# Side-chain replacements in a minibinder against a Paenibacillus carrier domain

An exposed serine, set between an aspartate and a leucine at the start of a helix, marked the site on the target, a carrier domain-containing protein from Paenibacillus. The binder was a helical miniprotein of 73 residues. All structures and effects on binding described here were computed, not measured.

Target sequence: MVKCDEKVIEVLKRITQLEDITMESSLTNDLLIDSLSFIRVIVELENGFHFKFDNEDMIIEMFPKVMDLAQYIKLKS

Starting binder sequence: SNLSPEERDEARRKLLYAANVVFERGITDPDEARRVVREVAAIVGITDEAVIDEAYDQMTREVERRRARAAAQ

Backbone model:
Amino acid sequence: MVKCDEKVIEVLKRITQLEDITMESSLTNDLLIDSLSFIRVIVELENGFHFKFDNEDMIIEMFPKVMDLAQYIKLKS
Amino acid sequence: SNLSPEERDEARRKLLYAANVVFERGITDPDEARRVVREVAAIVGITDEAVIDEAYDQMTREVERRRARAAAQ
């Protein structure tokens, strides 16, 4: 659990170049992730955790917060 | 790239994410739209030009569909 959260945050820090990212951070409002950055996040998470997002779930609105990404990964990996 | 048929299918579906970018940014220039598709292809690691071309055609149809829906509202 903690490792998953930390890895997700590390991916997001690398892509966004932001330092203050928490599980409560909003992807669109706090991290300002746009559509192009979102696909980069998806690919890096798939590679890092060895799983695949369902195509129907590749919508940023499905993941209002960082914790929602982490939860999805836990259910799929 | 020597992707399996299943891997090609999955990669192509990710390439269609370019439709979100093109629609959200209001891109109407075909050359600009193709650059977005190629940028997504680089992100997902697809180099097969036939796969990229198919994705571009499907992305164009999807963006046109979304724009028609938005205009009717």

In the starting model, binder helix 1 ran from target E46 and K52 to target D34 and the serine, S35. Binder helix 2 lay against target L36, I39, R40 and V43. Each mutant was made from the best design so far and compared with it, and replacements were carried forward only where stated.

## The target helix beginning at S35

The first mutant combined Y17->E and I43->L. Binder Y17, on helix 1, had rested on target S35 and I39, and binder I43, on helix 2, on target L36, I39, R40 and V43. Predicted affinity fell sharply. The binder could not be placed reliably, perhaps because a carboxylate faced nonpolar surface, although the two replacements were not separated.

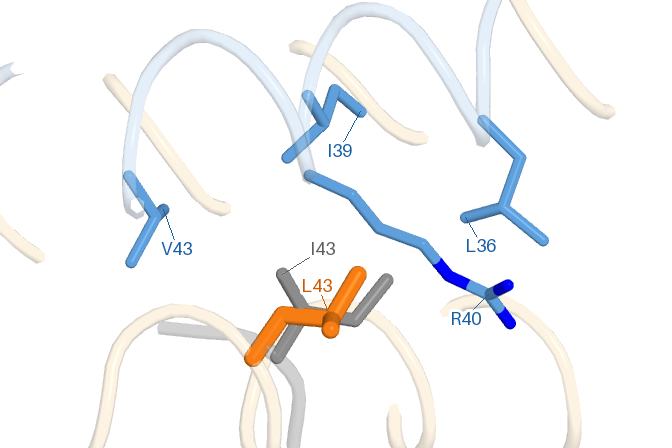
Binder I43->L with target L36, I39, R40 and V43, showing the old side chain in gray, the new in orange and target residues in blue. The close-ups each come from a single predicted structure, whose polar contacts are dashed; the discussion ignores those that don't recur across predictions.

E39->R reversed the charge of a helix 2 residue that lay against target L36. This was expected to hurt binding severely. No dependable complex emerged, and repulsion from nearby target R40 was a plausible cause.

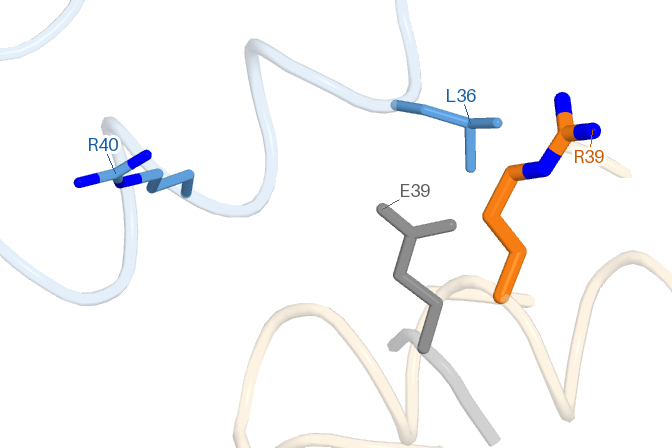
Binder E39->R beside target L36 and R40.

On helix 1, E24->Q neutralized a glutamate hydrogen-bonded to target S35. Predicted affinity fell. The glutamine found no lasting partner, and binder Y17 lost its packing on S35, suggesting that the amide secured this edge less well than the carboxylate.

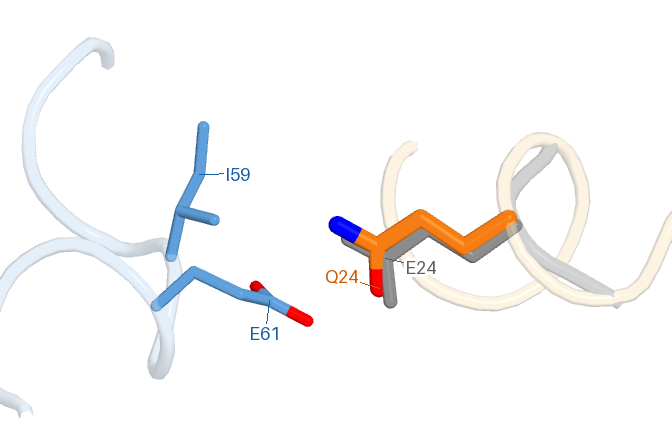
Binder E24->Q with target I59 and E61, the old binder superimposed on the new pose.

V44->A shortened a helix 2 residue that only grazed target I39 and V43. Predicted affinity rose, and the replacement was kept. The alanine still brushed target V43, while binder V40 gained packing on target I39 and binder Y17 a hydrogen bond to the target S35 backbone. The smaller side chain probably let its neighbours settle, despite binder R13 coming near the like charge of target K52.

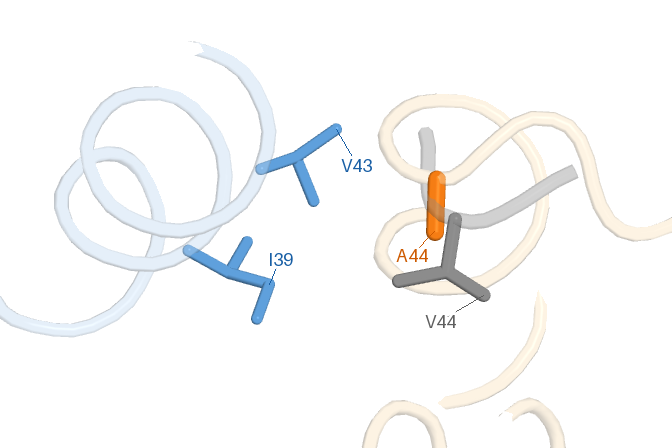
Binder V44->A opposite target I39 and V43.

## The centre of the interface

K14->Y and Y17->L were made together on helix 1. Binder K14 had touched target V43 and formed a salt bridge with E46, while binder Y17 had bonded to the target S35 backbone and contacted S35, F38, I39, I42 and M58. The pair was expected to help binding, and both were carried forward. Y14 lay on target V43 and E46, hydrogen-bonding to the latter, and L17 covered target I39 and M58. Binder R13 and I43 also gained packing, while binder E10 lost some. Better coverage of nonpolar surface was a likely reason, but neither replacement could be credited alone.

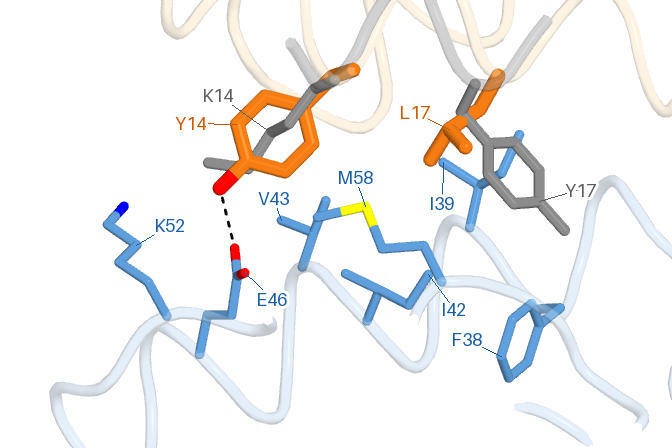
Binder K14->Y and Y17->L among target residues including I39, V43, E46 and M58.

Another mutant joined V21->L with E39->V. Binder V21 had sat on target S35 and L36, and binder E39 had touched L36 and paired with the charge of target R40. Predicted affinity dropped steeply, leaving no trustworthy bound arrangement. Crowding by the leucine, loss of the salt bridge, or both may have been responsible.

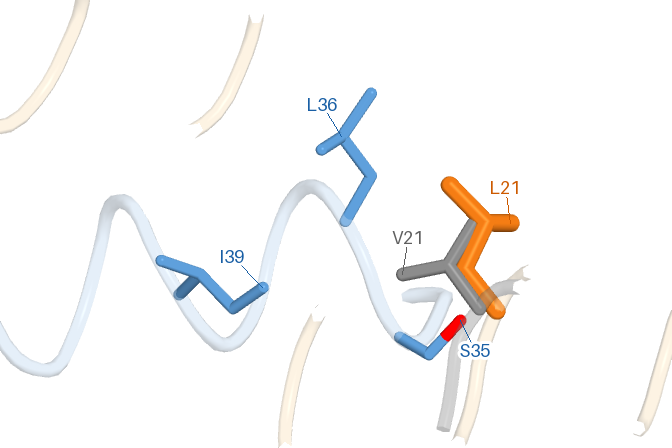
Binder V21->L with target S35, L36 and I39, the mutant superimposed on the earlier design's pose.

Y14->I removed the ring that lay on target V43 and bonded to target E46. A large fall in predicted affinity followed. The isoleucine held no stable contact, probably for lack of reach. Binder R13 lost its hydrogen bond to target N55 and binder V21 came off target L36, although binder L16 now met N55.

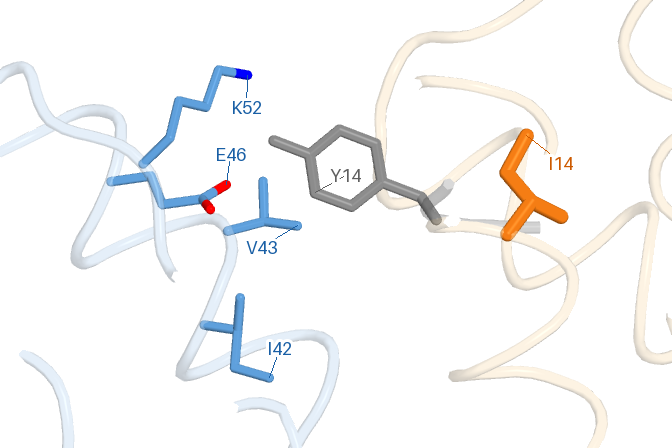
Binder Y14->I with target I42, V43, E46 and K52.

On helix 2, V40->T altered a residue resting on target I39, and A44->I enlarged one that skimmed target V43. Together they were expected to hurt binding greatly. Both contacts persisted, but binder I43 no longer packed against target V43. Either a hydroxyl beside nonpolar surface or renewed bulk at position 44 could have disturbed the fit.

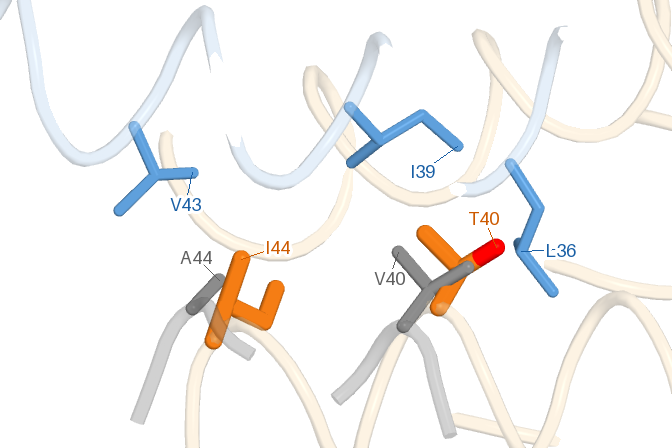
Binder V40->T and A44->I facing target L36, I39 and V43.

I43->E put a charge where the binder had packed against target L36, I39, R40 and V43. Predicted affinity fell far below that of the best design so far. The bound position became uncertain, presumably because burying a carboxylate cost more than pairing with target R40 could repay.

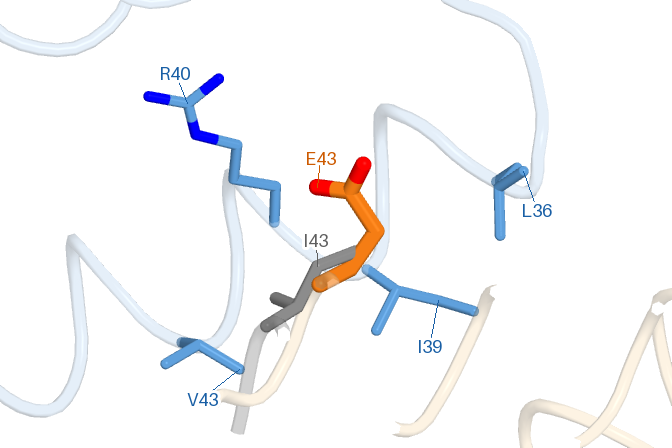
Binder I43->E with target L36, I39, R40 and V43.

## The polar edges and binder helix 3

E10->N changed a helix 1 glutamate that formed a salt bridge with target K52 but also lay near the negative target E46. Predicted affinity rose, making this mutant the best design so far. The asparagine hydrogen-bonded to K52, apparently keeping a partner while relieving repulsion, although binder I43 lost its packing on target I39.

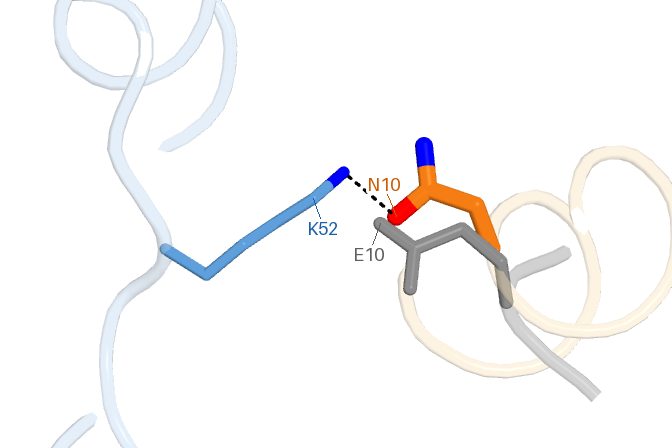
Binder E10->N beside target K52.

R61->G removed a helix 3 side chain with no persistent target contact. Predicted affinity was essentially unchanged. The glycine also lay away from the target, which probably explained the tolerance, and binder R13 was no longer close to the charge of target K52.

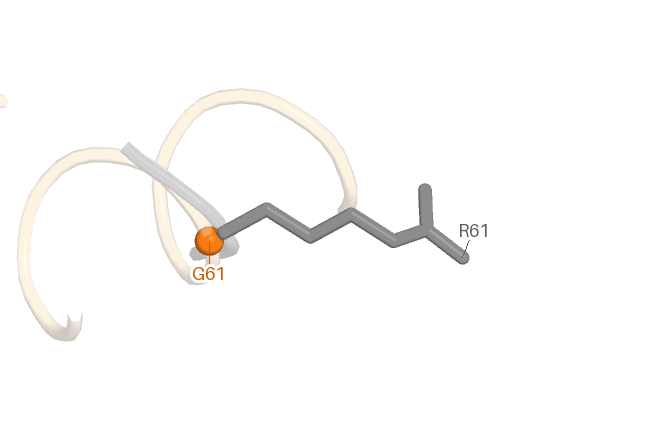
Binder R61->G, with no target residue near enough to draw.

E24->D shortened the acid bonded to target S35. Predicted affinity held steady, although the aspartate only grazed the serine. Considered alongside the glutamine mutant, this suggested that negative charge mattered more here than the hydrogen bond.

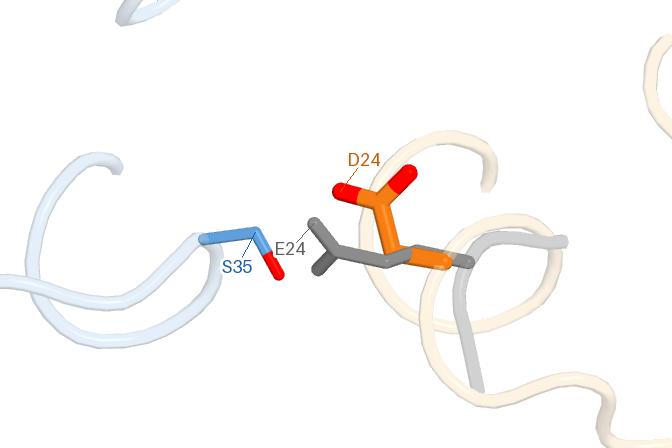
Binder E24->D next to target S35.

A55->G affected another helix 3 residue without a regular target partner. It was expected neither to help nor to hurt binding. The glycine gained no contact, consistent with a position outside the interface.

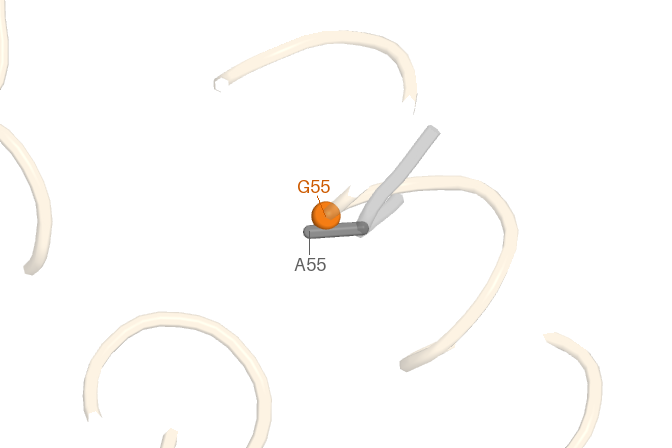
Binder A55->G, with no target residue within drawing range.

## Around target D34, L36 and I39

A18->I was paired with E24->S on helix 1. Binder A18 had made marginal contact with target I39, and binder E24 had bonded to target S35. Predicted affinity fell heavily, and no convincing complex was obtained. Added bulk and lost charge were both possible causes.

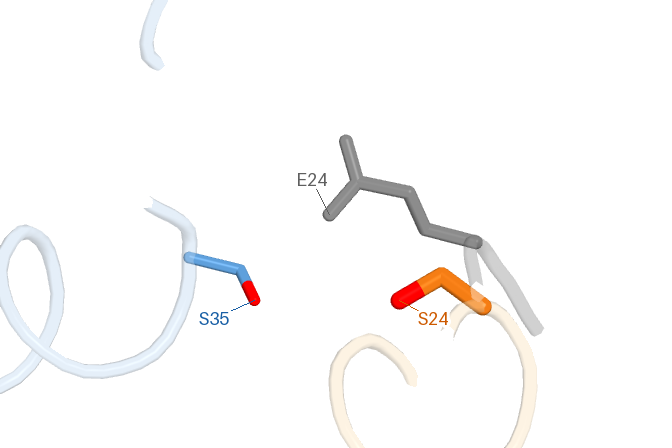
Binder E24->S next to target S35.

A18->V, made alone, placed a smaller branched residue at the same light contact with target I39. It was expected to hurt binding severely. The valine still only brushed I39, while binder E39 and I43 both lost target L36. The extra volume may have displaced helix 2.

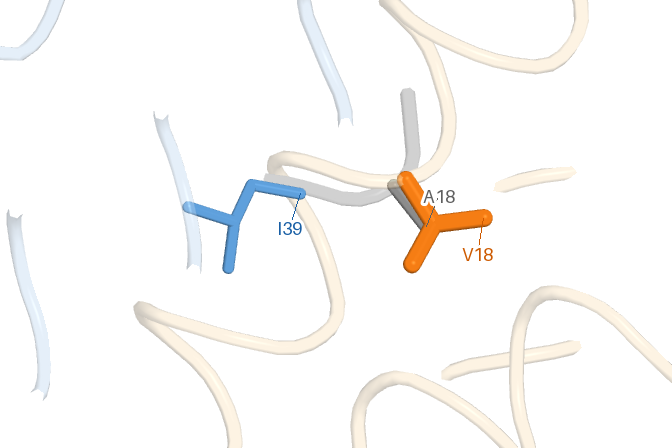
Binder A18->V opposite target I39.

R25->K exchanged the basic group in a salt bridge from helix 1 to target D34. Predicted affinity stayed about level. The lysine made no sustained contact, so this peripheral bridge probably contributed little.

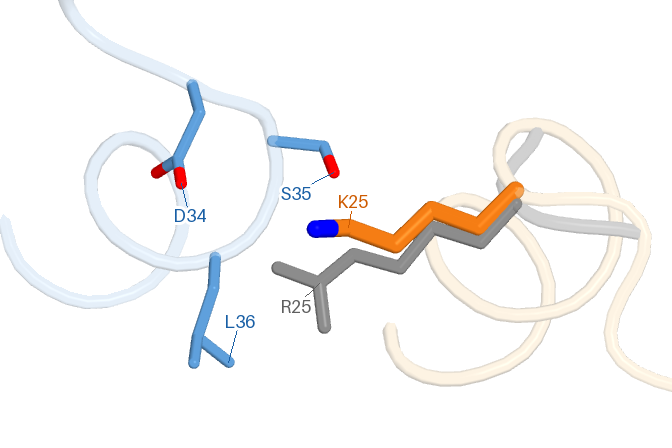
Binder R25->K with target D34, S35 and L36.

I43->V trimmed a carbon from the side chain lying on target L36, R40 and V43. Predicted affinity declined. The binder's valine retained only target R40, apparently being too short to span the patch.

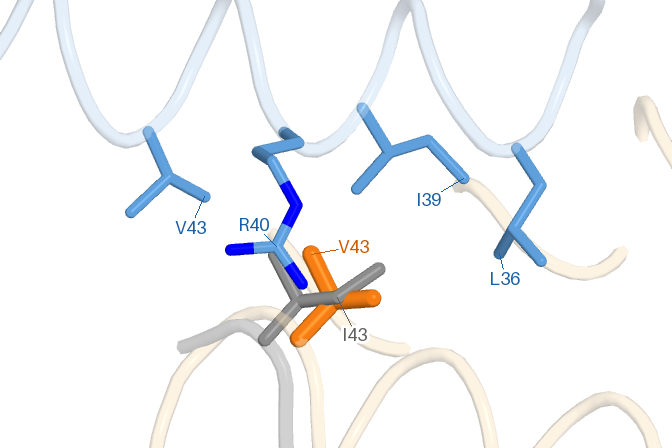
Binder I43->V with target L36, I39, R40 and V43.

E39->D shortened the helix 2 acid that leaned on target L36. No appreciable change in affinity was predicted. The aspartate preserved both the contact and the charge, which seemed sufficient.

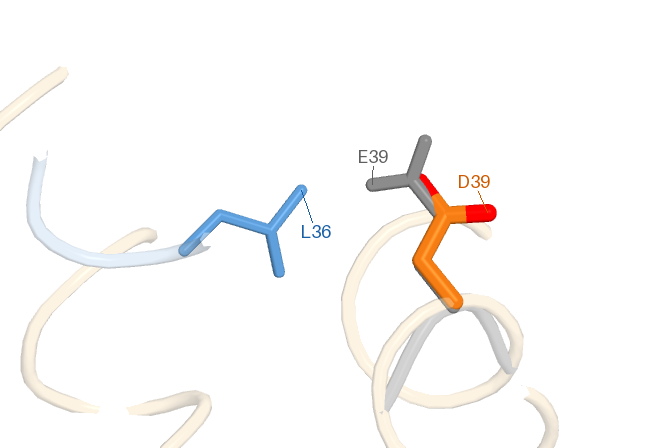
Binder E39->D beside target L36.

## The binder surface flanking the site

E7->Q on helix 1 and D57->R on helix 3 replaced acids that had no consistent target contact. Predicted affinity remained much the same. Neither new residue engaged the target. Binder I43 lost its packing on target V43, and the contacts did not explain why this carried no evident cost.

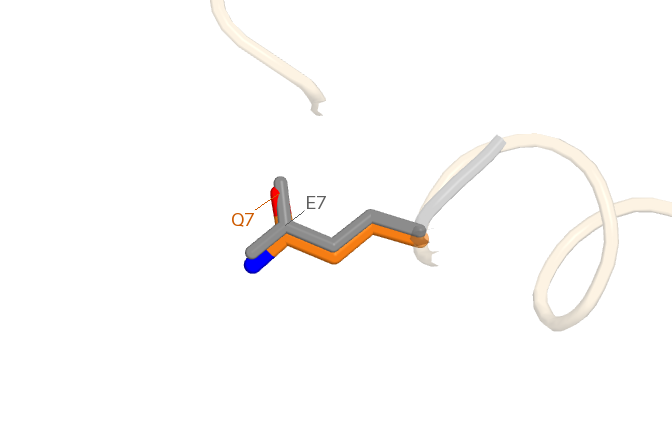
Binder E7->Q, with no target residue close enough to show.

## The interface as a whole

The best design overall carried E10->N, K14->Y, Y17->L and V44->A. Its interface was modelled with confidence, and its predicted affinity was far above that of the start.

Final binder sequence: SNLSPEERDNARRYLLLAANVVFERGITDPDEARRVVREVAAIAGITDEAVIDEAYDQMTREVERRRARAAAQ

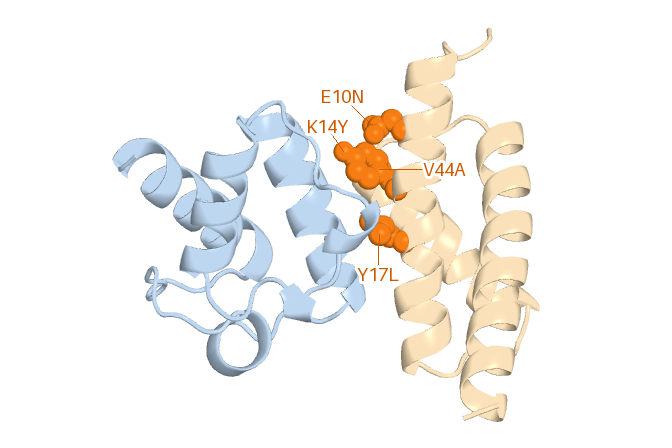
The whole final complex, with the target pale blue, the binder pale orange and side chains differing from the start as orange spheres.

The predictions favored a closely fitted nonpolar centre: binder L17 on target I39 and M58, binder V21 on target S35 and L36, binder V40 on target I39, and binder I43 across target L36, R40 and V43. Beside these, they favored alanine at binder positions 18 and 44, where small size appeared to leave room for packing.

At the end near target E46 and K52, they favored a long, hydrogen-bonding tyrosine at binder position 14 and a neutral amide at position 10. Binder R13, never replaced, formed a salt bridge with target E46 and hydrogen bonds with target N55 and the F53 backbone. At the serine end, either acid served at binder positions 24 and 39, and arginine or lysine at 25. The tested helix 3 positions mattered little.

The changes to avoid in the binder, by these predictions, were a shorter or acidic residue at 43, isoleucine at 14, added bulk at 18, arginine at 39 and loss of the acid at 24. Glutamate at 17, leucine at 21 or 43, valine at 39, threonine at 40 and isoleucine at 44 were disfavored only within double mutants, so their individual effects remained uncertain.